The starting design is an antibody Fv whose two chains, VH and VL, sit against an HTH hxlR-type domain-containing protein. Nothing here has been tested at the bench: the structures and all effects on binding are model predictions.

Target sequence, possibly one domain of the protein: MGIKKFLQSYYVETLLFLHRVEKTRHRDIAIRIASRGTLTNVLNSLLQEGLIAREIEVNAKPIRSYYSITDRGRTVAEKLNEIKYIMIEQSSRFQSQEQVGD

Starting Fv: VH: EVQLQESGPSLVKPSQTLSLTCSVTGVSIEYELSNWIRKFPGNKFEYMGYILFDGDASYNPSLKSRISFTRDTSKNQFYLKLNSVTTEDTATYYCAIKRLKIWGAGTTVTVSS VL: DVVMTQSPVSLPVSLGDQASISCRSSQSLLKPYDGDYLHWFLQKPGQSPKLLIYKASNRASGVPDRFSGSGSGTDFTFKISRVEAEDLGVYFCFQSYSSPYTFGGGTKLEIK

The two are predicted to dock like this:
């Protein structure tokens, strides 16, 4: 199984996105994740695992839900990035003959 | 090394607009949540709000009608504008990123005629 | 708004003493599975605030182990086991549980 198939997991994609941006609105996650029904399940699972946190801004019009990565979520995201690096590094070695240069 | 530096006027007259710049080096602000905080005389802090990576901002309701945040990722800067200032806006203004772990040095702004 | 109440306002100590600062919030700061969104800062004269403790009990990187935090929900305590001269300044609790985020009124740690 290649790194691309692993990263097509909506759970992994959502967590890594929140690791990169720290906090964002529900709509920004929905734009980047292909299925809105799946997104609700993904967010609820990540919340239950303590990998992300939710904040509701009741003074906004309309009311806004924000999601942020937790310390536990950052730890998991860093390990996922380590796995991604290893998988890309091995692919690059098979294809990297043309990167020796200047 | 990540560094932040606030810049802007040290003296502003009442009813004017206060404009401050936070210049960031050592990290791109592209994906950063960027914060503004101020400290009044008497050691009283107020969290003013933040701006998200996509330009959306959240403001302290006490300032909502007078305050706006913007940013320019090409200059690696983010900005505060505070309209219709009064002497009660006299404070030291700080910018911060990285979940409030990295702060600028602060800039003291006096509102006086 | 979440009101943060610190006590005492001023805390005179001798070097080497233990110091203890209380912070109370007007509502629970506990998020399920992620702990309490209560943090402690120190501001020394002429300096920017420095994060010491995040999420009630976690020391920030580079913070000596003589600093500790405890508590949950609405009642929180910050302690210094042996006060050193470099610890003098004003300590603030801060909540990031709910917007607008709010600070406590500060506790000035000073030599008596």
């Amino acid at each position: 199984m290649g790194i691309k198939k692993f990263l097509q997991s909506y759970y992994v994609e959502t967590l890594l996105f929140l690791h990169r941006v720290e906090k964002t609105r529900h709509r920004d996650i929905a734009i980047r994740i292909a299925s809105r029904g799946t997104l609700t399940n993904v967010l609820n699972s990540l919340l239950q695992e303590g990998l992300i946190a939710r904040e509701i801004e009741v003074n906004a019009k309309p009311i806004r839900s924000y999601y942020s990565i937790t310390d536990r979520g950052r730890t998991v995201a860093e390990k996922l990035n380590e796995i991604k690096y290893i998988m890309i590094e091995q692919s690059s070695r098979f294809q990297s003959q043309e990167q020796v240069g200047d | 090394e990540v560094q932040l530096q606030e810049s802007g006027p040290s003296l502003v007259k009442p009813s004017q607009t206060l404009s401050l710049t936070c210049s960031v080096t050592g990290v791109s602000i592209e994906y950063e949540l960027s914060n503004w905080i101020r400290k009044f005389p008497g050691n009283k802090f107020e969290y003013m709000g933040y701006i998200l990576f996509d330009g959306d901002a959240s403001y302290n309701p006490s300032l909502k009608s007078r305050i706006s945040f913007t940013r320019d990722t090409s200059k690696n800067q983010f900005y505060l504008k505070l309209n219709s200032v009064t002497t009660e806006d006299t404070a030291t203004y700080y910018c911060a990123i990285k979940r409030l772990k990295i702060w600028g040095a602060g800039t003291t702004v006096t509102v006086s005629s | 708004d979440v009101v943060m109440t610190q006590s005492p306002v001023s805390l005179p100590v001798s070097l080497g003493d233990q110091a203890s600062i209380s912070c109370r919030s007007s509502q629970s700061l506990l998020k399920p599975y992620d702990g309490d969104y209560l943090h402690w800062f120190l501001q020394k004269p002429g300096q920017s605030p420095k994060l010491l403790i995040y999420k009630a009990s976690n020391r920030a990187s580079g913070v000596p182990d003589r600093f500790s935090g405890s508590g949950s929900g609405t009642d929180f305590t910050f302690k210094i086991s042996r006060v050193e001269a470099e610890d003098l300044g004003v300590y603030f609790c801060f909540q990031s549980y709910s917007s607008p985020y709010t600070f406590g009124g500060g506790t000035k740690l000073e030599i008596k």

Numbering runs sequentially along each chain. Binder residues are marked VH or VL, and unmarked residues are the target's.

VH Y31 and VH F53 rest on a target helix around F17, R20 and V21, while VH L33, VH Y50 and VH L52 lie against K23 in the following loop. VH D56 forms salt bridges with R25 and R27, and VH R99 forms one with E22. Some like charges also meet: VH E32 is near E22, VH D54 near D28, and VH R99 near R74. In the other chain, VL Y33 leans on Q48 and G50, VL D34 lies against T70, and VL K55 pairs with D71. VL S99 and VL Y101 hydrogen-bond to E55.

VL Y37F is predicted to destabilize the complex. The tyrosine, in CDR-L1, only grazes A53, and with phenylalanine the model cannot place the Fv reliably. So faint a contact does not explain the loss, and the starting design remains the running best.

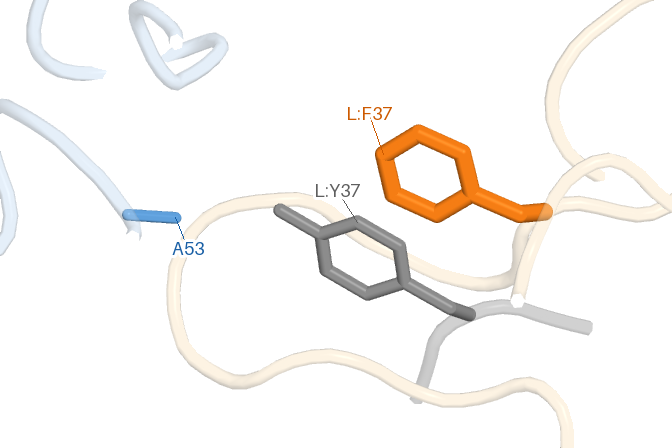
VL Y37F near target A53, with the old side chain in gray, the new one in orange and the target in blue. The close-ups each come from a single predicted structure, whose polar contacts are dashed; the text follows the consensus of the predictions, so the two can differ.

VL K55T is expected to enhance affinity greatly, and the mutant becomes the running best. This CDR-L2 lysine forms a salt bridge with D71, which threonine only brushes. However, VL Y54 now settles against D71, and VH D56 trades R27 for R64 as a salt-bridge partner. A long, positive side chain may suit this helix poorly, since it also carries R72 and R74, and a short one may let its neighbor approach.

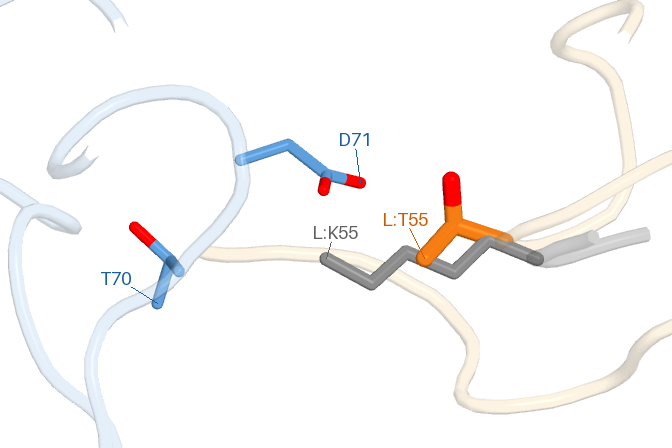
VL K55T with target T70 and D71.

With VH D54N, predicted affinity increases, and the mutation is carried forward. The CDR-H2 aspartate sits close to another acid, D28, whereas asparagine hydrogen-bonds to it. The amide has nearly the same shape but is neutral and can donate hydrogen bonds, so the likely benefit is repulsion turned into attraction. Nearby, VH D56 loses its bridge to R64 and now lies close to D28 itself.

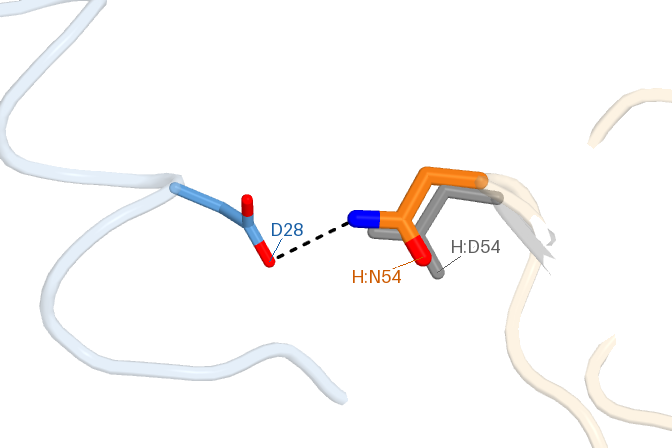
VL-distal CDR-H2 mutation VH D54N with target D28.

VL Y97K is disfavored by the calculation and is dropped. Tyrosine and lysine alike make only marginal contact with E55 from this CDR-L3 position, so the added positive charge finds no salt bridge. The backbone of VL S99 also loses its hydrogen bond to E55, which suggests that the ring helps hold the loop in shape.

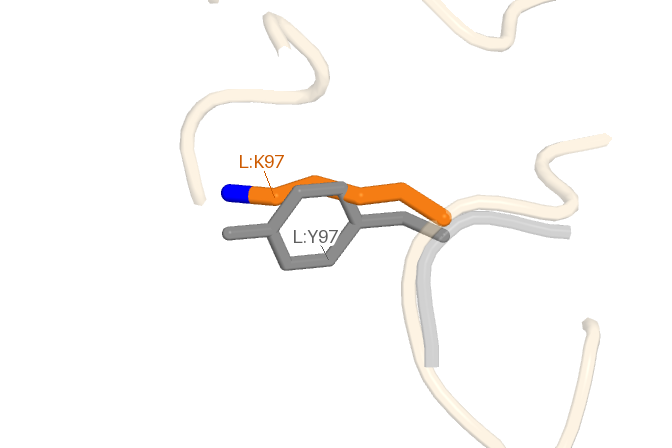
VL Y97K, with no target residue near enough to draw.

VH F53H is predicted to stabilize the complex, giving a new running best. Histidine keeps the phenylalanine's contacts with F17 and V21 and adds a hydrogen bond to T24. This part of CDR-H2 faces the spot where a hydrophobic helix surface meets a polar loop, and a flat ring containing nitrogen plausibly serves both.

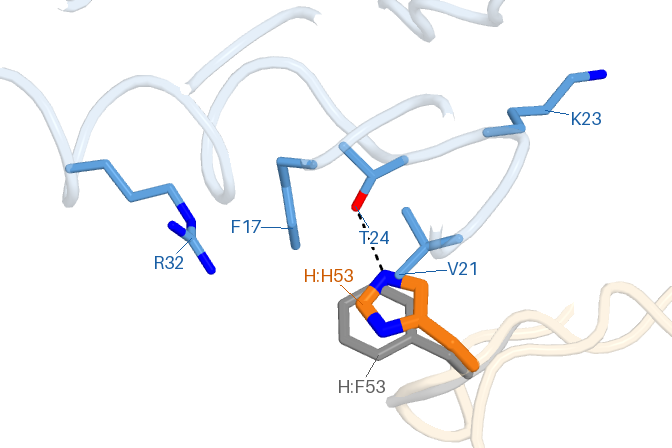
VH F53H among target F17, V21, K23, T24 and R32.

VL D34N is expected to reduce affinity, so the running best keeps its aspartate. Both side chains lie against T70 from CDR-L1, and asparagine adds a hydrogen bond to the backbone of D71. The contacts alone would suggest a gain and do not account for the result.

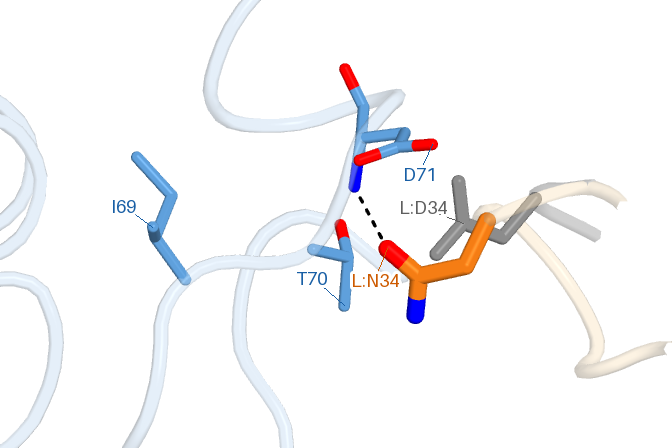
VL D34N with target I69, T70 and D71, the old binder overlaid on the new pose.

For VH R99A, predicted affinity decreases sharply, and the mutant is discarded. In the running best, this CDR-H3 arginine lies along E22 and R74. Alanine removes the like-charge pairing with R74, but it also removes nearly the whole side chain, and the model no longer finds a dependable binding position. The arginine's reach and contact surface apparently outweigh any repulsion.

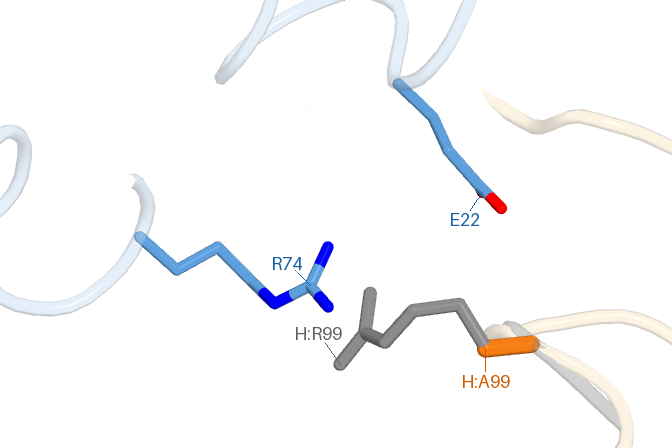
VH R99A with target E22 and R74, the mutant overlaid on the earlier design's pose.

VL D36N leaves predicted affinity essentially unchanged and is not adopted. Neither residue makes lasting contact with the target from this part of CDR-L1. Neutralizing an acid probably matters little when it has no charged partner across the interface.

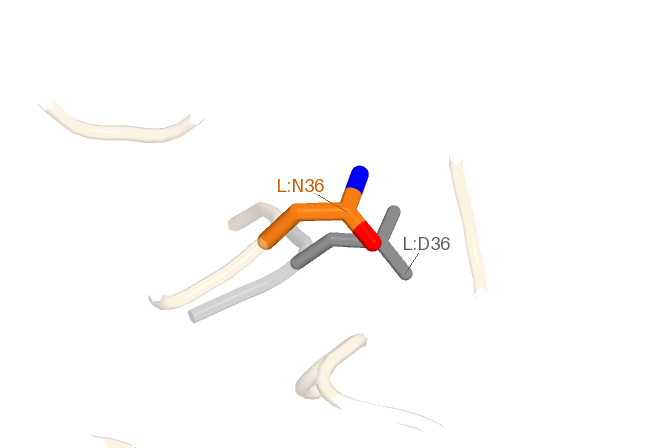
VL D36N, with no target residue close enough to show.

The calculation disfavors VH D56Y, and the running best stands. At this stage the CDR-H2 aspartate bridges to R27 while sitting near D28. Tyrosine gives up both the attraction and the repulsion and rests against R25 instead. On this arginine-rich surface, a negative charge seems to be worth more than an aromatic contact.

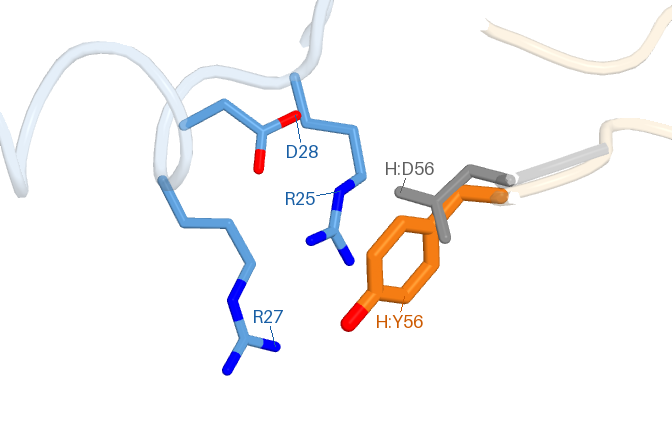
VH D56Y with target R25, R27 and D28.

VH L100N + VL D34N + VL S99T has no clear effect on the predicted stability of the complex and is not kept. VH position 100, in CDR-H3, has no persistent target contact before or after. VL N34 again bonds to the D71 backbone. In CDR-L3, VL S99 hydrogen-bonds to E55, whereas the threonine bonds to E57 and N59 and lies against E57.

The Fv also moves on the target. VH Y50 gains hydrogen bonds to K23 and E57, and VH H53 closes on T24, but VH L33 and VH Y50 lose their packing against K23, and VH D56 loses its bridge to R27. Gains and losses may roughly cancel.

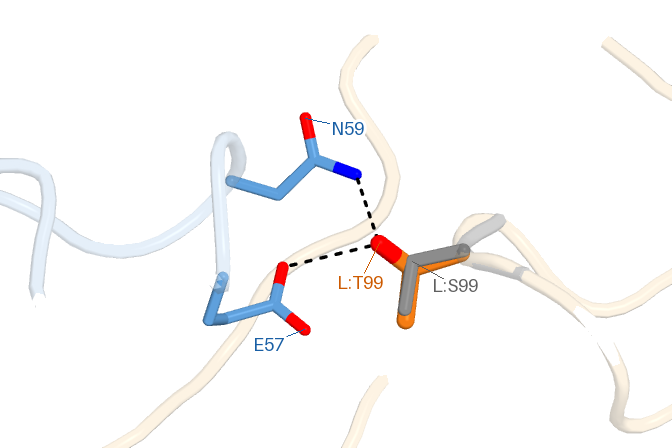
VL S99T with target E57 and N59, the old binder overlaid on the new pose.

VL Y37Q is about neutral in the calculation, so the running best stays. The tyrosine skims A53 and T70, while glutamine skims D71. The Fv again repositions, with new hydrogen bonds from VH Y50 to K23 and from VH D56 to Y66, at the cost of packing around K23 and the R27 bridge. Since glutamine is tolerated here and phenylalanine was disfavored in the starting design, polarity may matter more than the ring.

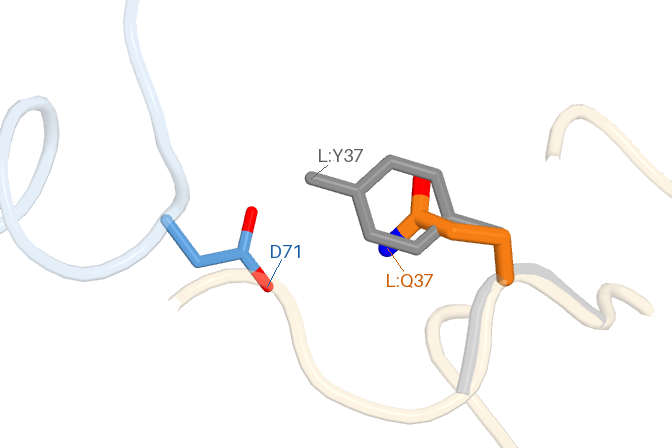
VL Y37Q near target D71, the old binder overlaid on the new pose.

Predicted affinity holds about level with VH S34V, which is left out. Neither serine nor valine engages the target consistently from this CDR-H1 position. A salt bridge between VH R99 and E22 appears in the mutant, but brings no evident overall benefit.

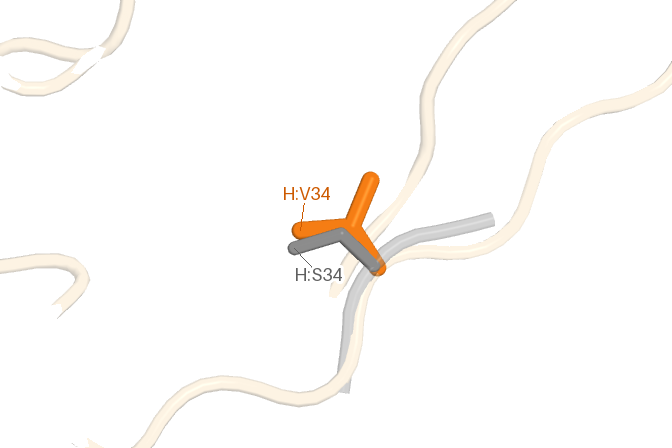
VH S34V, with no target residue in drawing range.

VL S98A is expected to make little difference to affinity and is not retained. Serine and alanine both sit at the fringe of E55, so this CDR-L3 hydroxyl seems to contribute little.

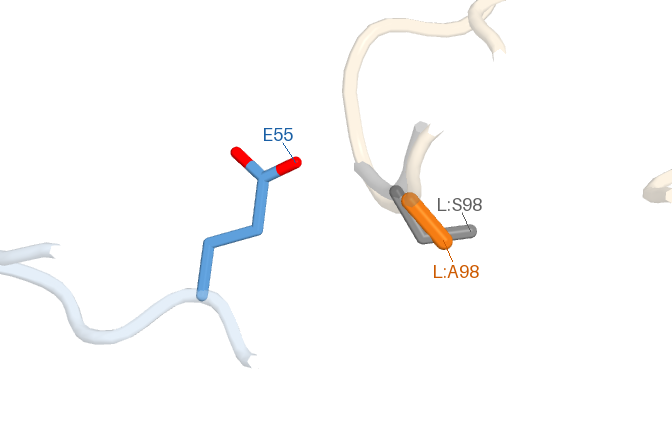
VL S98A with target E55.

VL S96I is neither favored nor disfavored by the calculation, leaving the running best as it is. The CDR-L3 serine has only a glancing contact with E55, and isoleucine has no regular contact at all. The extra hydrophobic bulk apparently finds no target surface to cover.

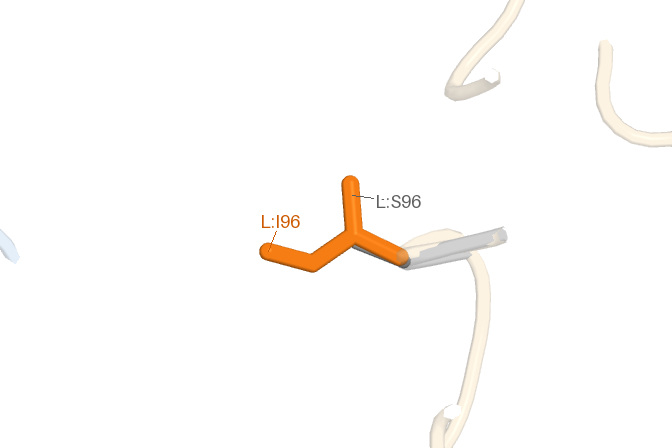
VL S96I, with no target residue near enough to draw.

VL Y33L is predicted to destabilize the complex and is set aside. Leucine still rests on Q48, as the CDR-L1 tyrosine does, but hydrogen bonds elsewhere disappear: VL K31 lets go of the R54 backbone, and the VL S99 backbone lets go of E55. The tyrosine may help seat the VL loops in a way the smaller, branched side chain cannot.

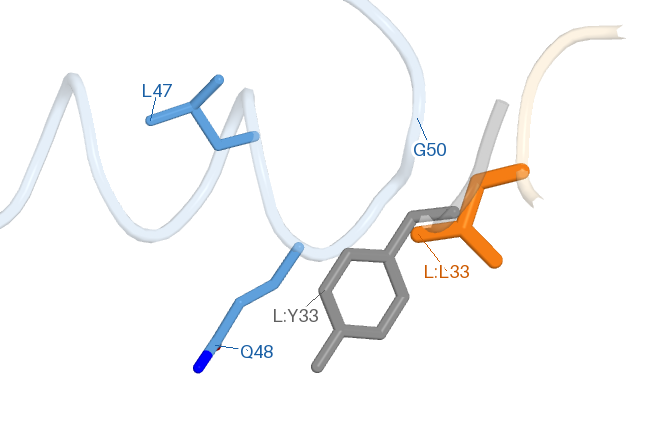
VL Y33L with target L47, Q48 and G50.

VH Y31Q + VL Y33W + VL S99Y is expected to reduce affinity severely, and none of it is kept. In CDR-H1, glutamine retains only a trace of the tyrosine's contact with R20 and V21. VL W33 loses the close fit to Q48 and merely grazes that residue, G50 and R72. VL Y99 gives up the serine's hydrogen bonds to E55 and hardly reaches E55 or E57. Every mutated site loosens, so the loss cannot be assigned to any one of them.

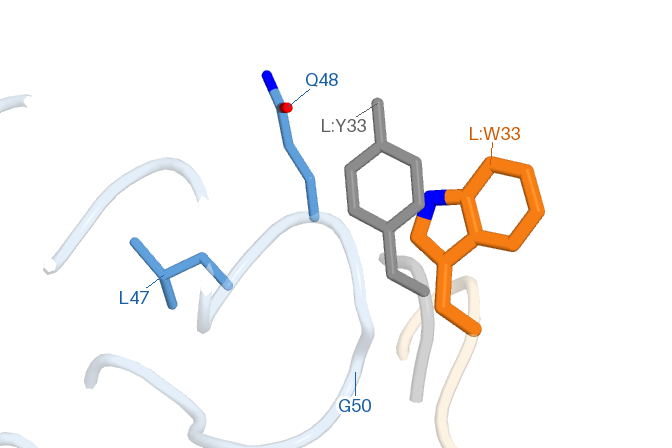
VL Y33W with target L47, Q48 and G50.

VL D34N + VL Y37Q + VL S99T is favored by the calculation and becomes the running best. VL N34 stays against T70 and bonds to the D71 backbone, while VL Q37 lightly touches D71 in place of A53 and T70. VL T99 leaves E55 to lie against E57, hydrogen-bonding to it and to N59, which its backbone also engages.

As the Fv resettles, VH Y31 reaches F17 and VH Y50 bonds to K23 and E57. VH L33 leaves K23, and VH D56 moves away from both its partner R27 and the like-charged D28. Alone, VL D34N is disfavored and VL Y37Q is neutral, and VL S99T is never tested singly. The gain therefore belongs to the combination, perhaps because the new polar groups suit the altered seating together.

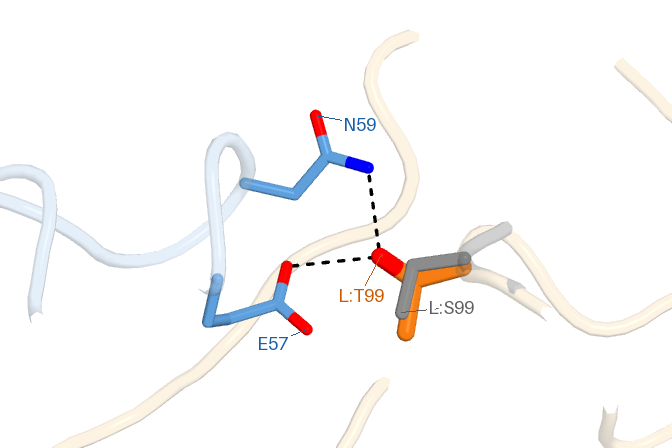
VL S99T with target E57 and N59, the old binder overlaid on the new pose.

This mutant is the best design overall, carrying VH F53H + VH D54N + VL D34N + VL Y37Q + VL K55T + VL S99T. Its predicted affinity is far above that of the start, and its interface is modelled with confidence.

Final Fv: VH: EVQLQESGPSLVKPSQTLSLTCSVTGVSIEYELSNWIRKFPGNKFEYMGYILHNGDASYNPSLKSRISFTRDTSKNQFYLKLNSVTTEDTATYYCAIKRLKIWGAGTTVTVSS VL: DVVMTQSPVSLPVSLGDQASISCRSSQSLLKPYNGDQLHWFLQKPGQSPKLLIYTASNRASGVPDRFSGSGSGTDFTFKISRVEAEDLGVYFCFQSYSTPYTFGGGTKLEIK

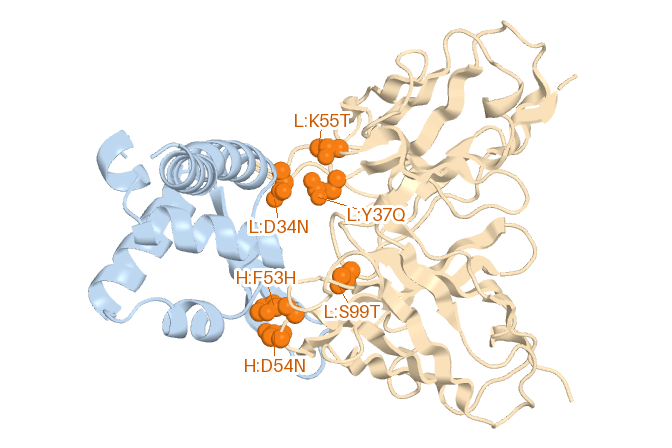
The whole final complex, with the target in pale blue, the binder in pale orange and the side chains that differ from the start as orange spheres.

Against this target, the predictions favor rings over the F17, R20 and V21 helix, with tyrosine at VH 31 and, at VH 53, a histidine that also bonds to T24. VH Y50 and VH L52 cover K23. Nearby charges need individual matching: a neutral amide at VH 54 for D28, and an acid at VH 56, which finally bridges to R25 and R64. VH 99 appears to need the long arginine that lies along E22 and R74 and, in the final design, pairs with D71.

Around T70, D71 and R72, the models favor keeping tyrosine at VL 33 and using a short, neutral residue at VL 55, where threonine ends up hydrogen-bonded to D71. VL T99 supplies a small polar partner for E57 and N59, though it is supported only as a set with VL N34 and VL Q37.

The predictions argue against an acid at VH 54, lysine at VL 55 or VL 97, alanine at VH 99, tyrosine at VH 56, leucine at VL 33 and phenylalanine at VL 37. The mutations tried at the peripheral positions VH 34, VL 36, VL 96 and VL 98 offer no clear predicted gain.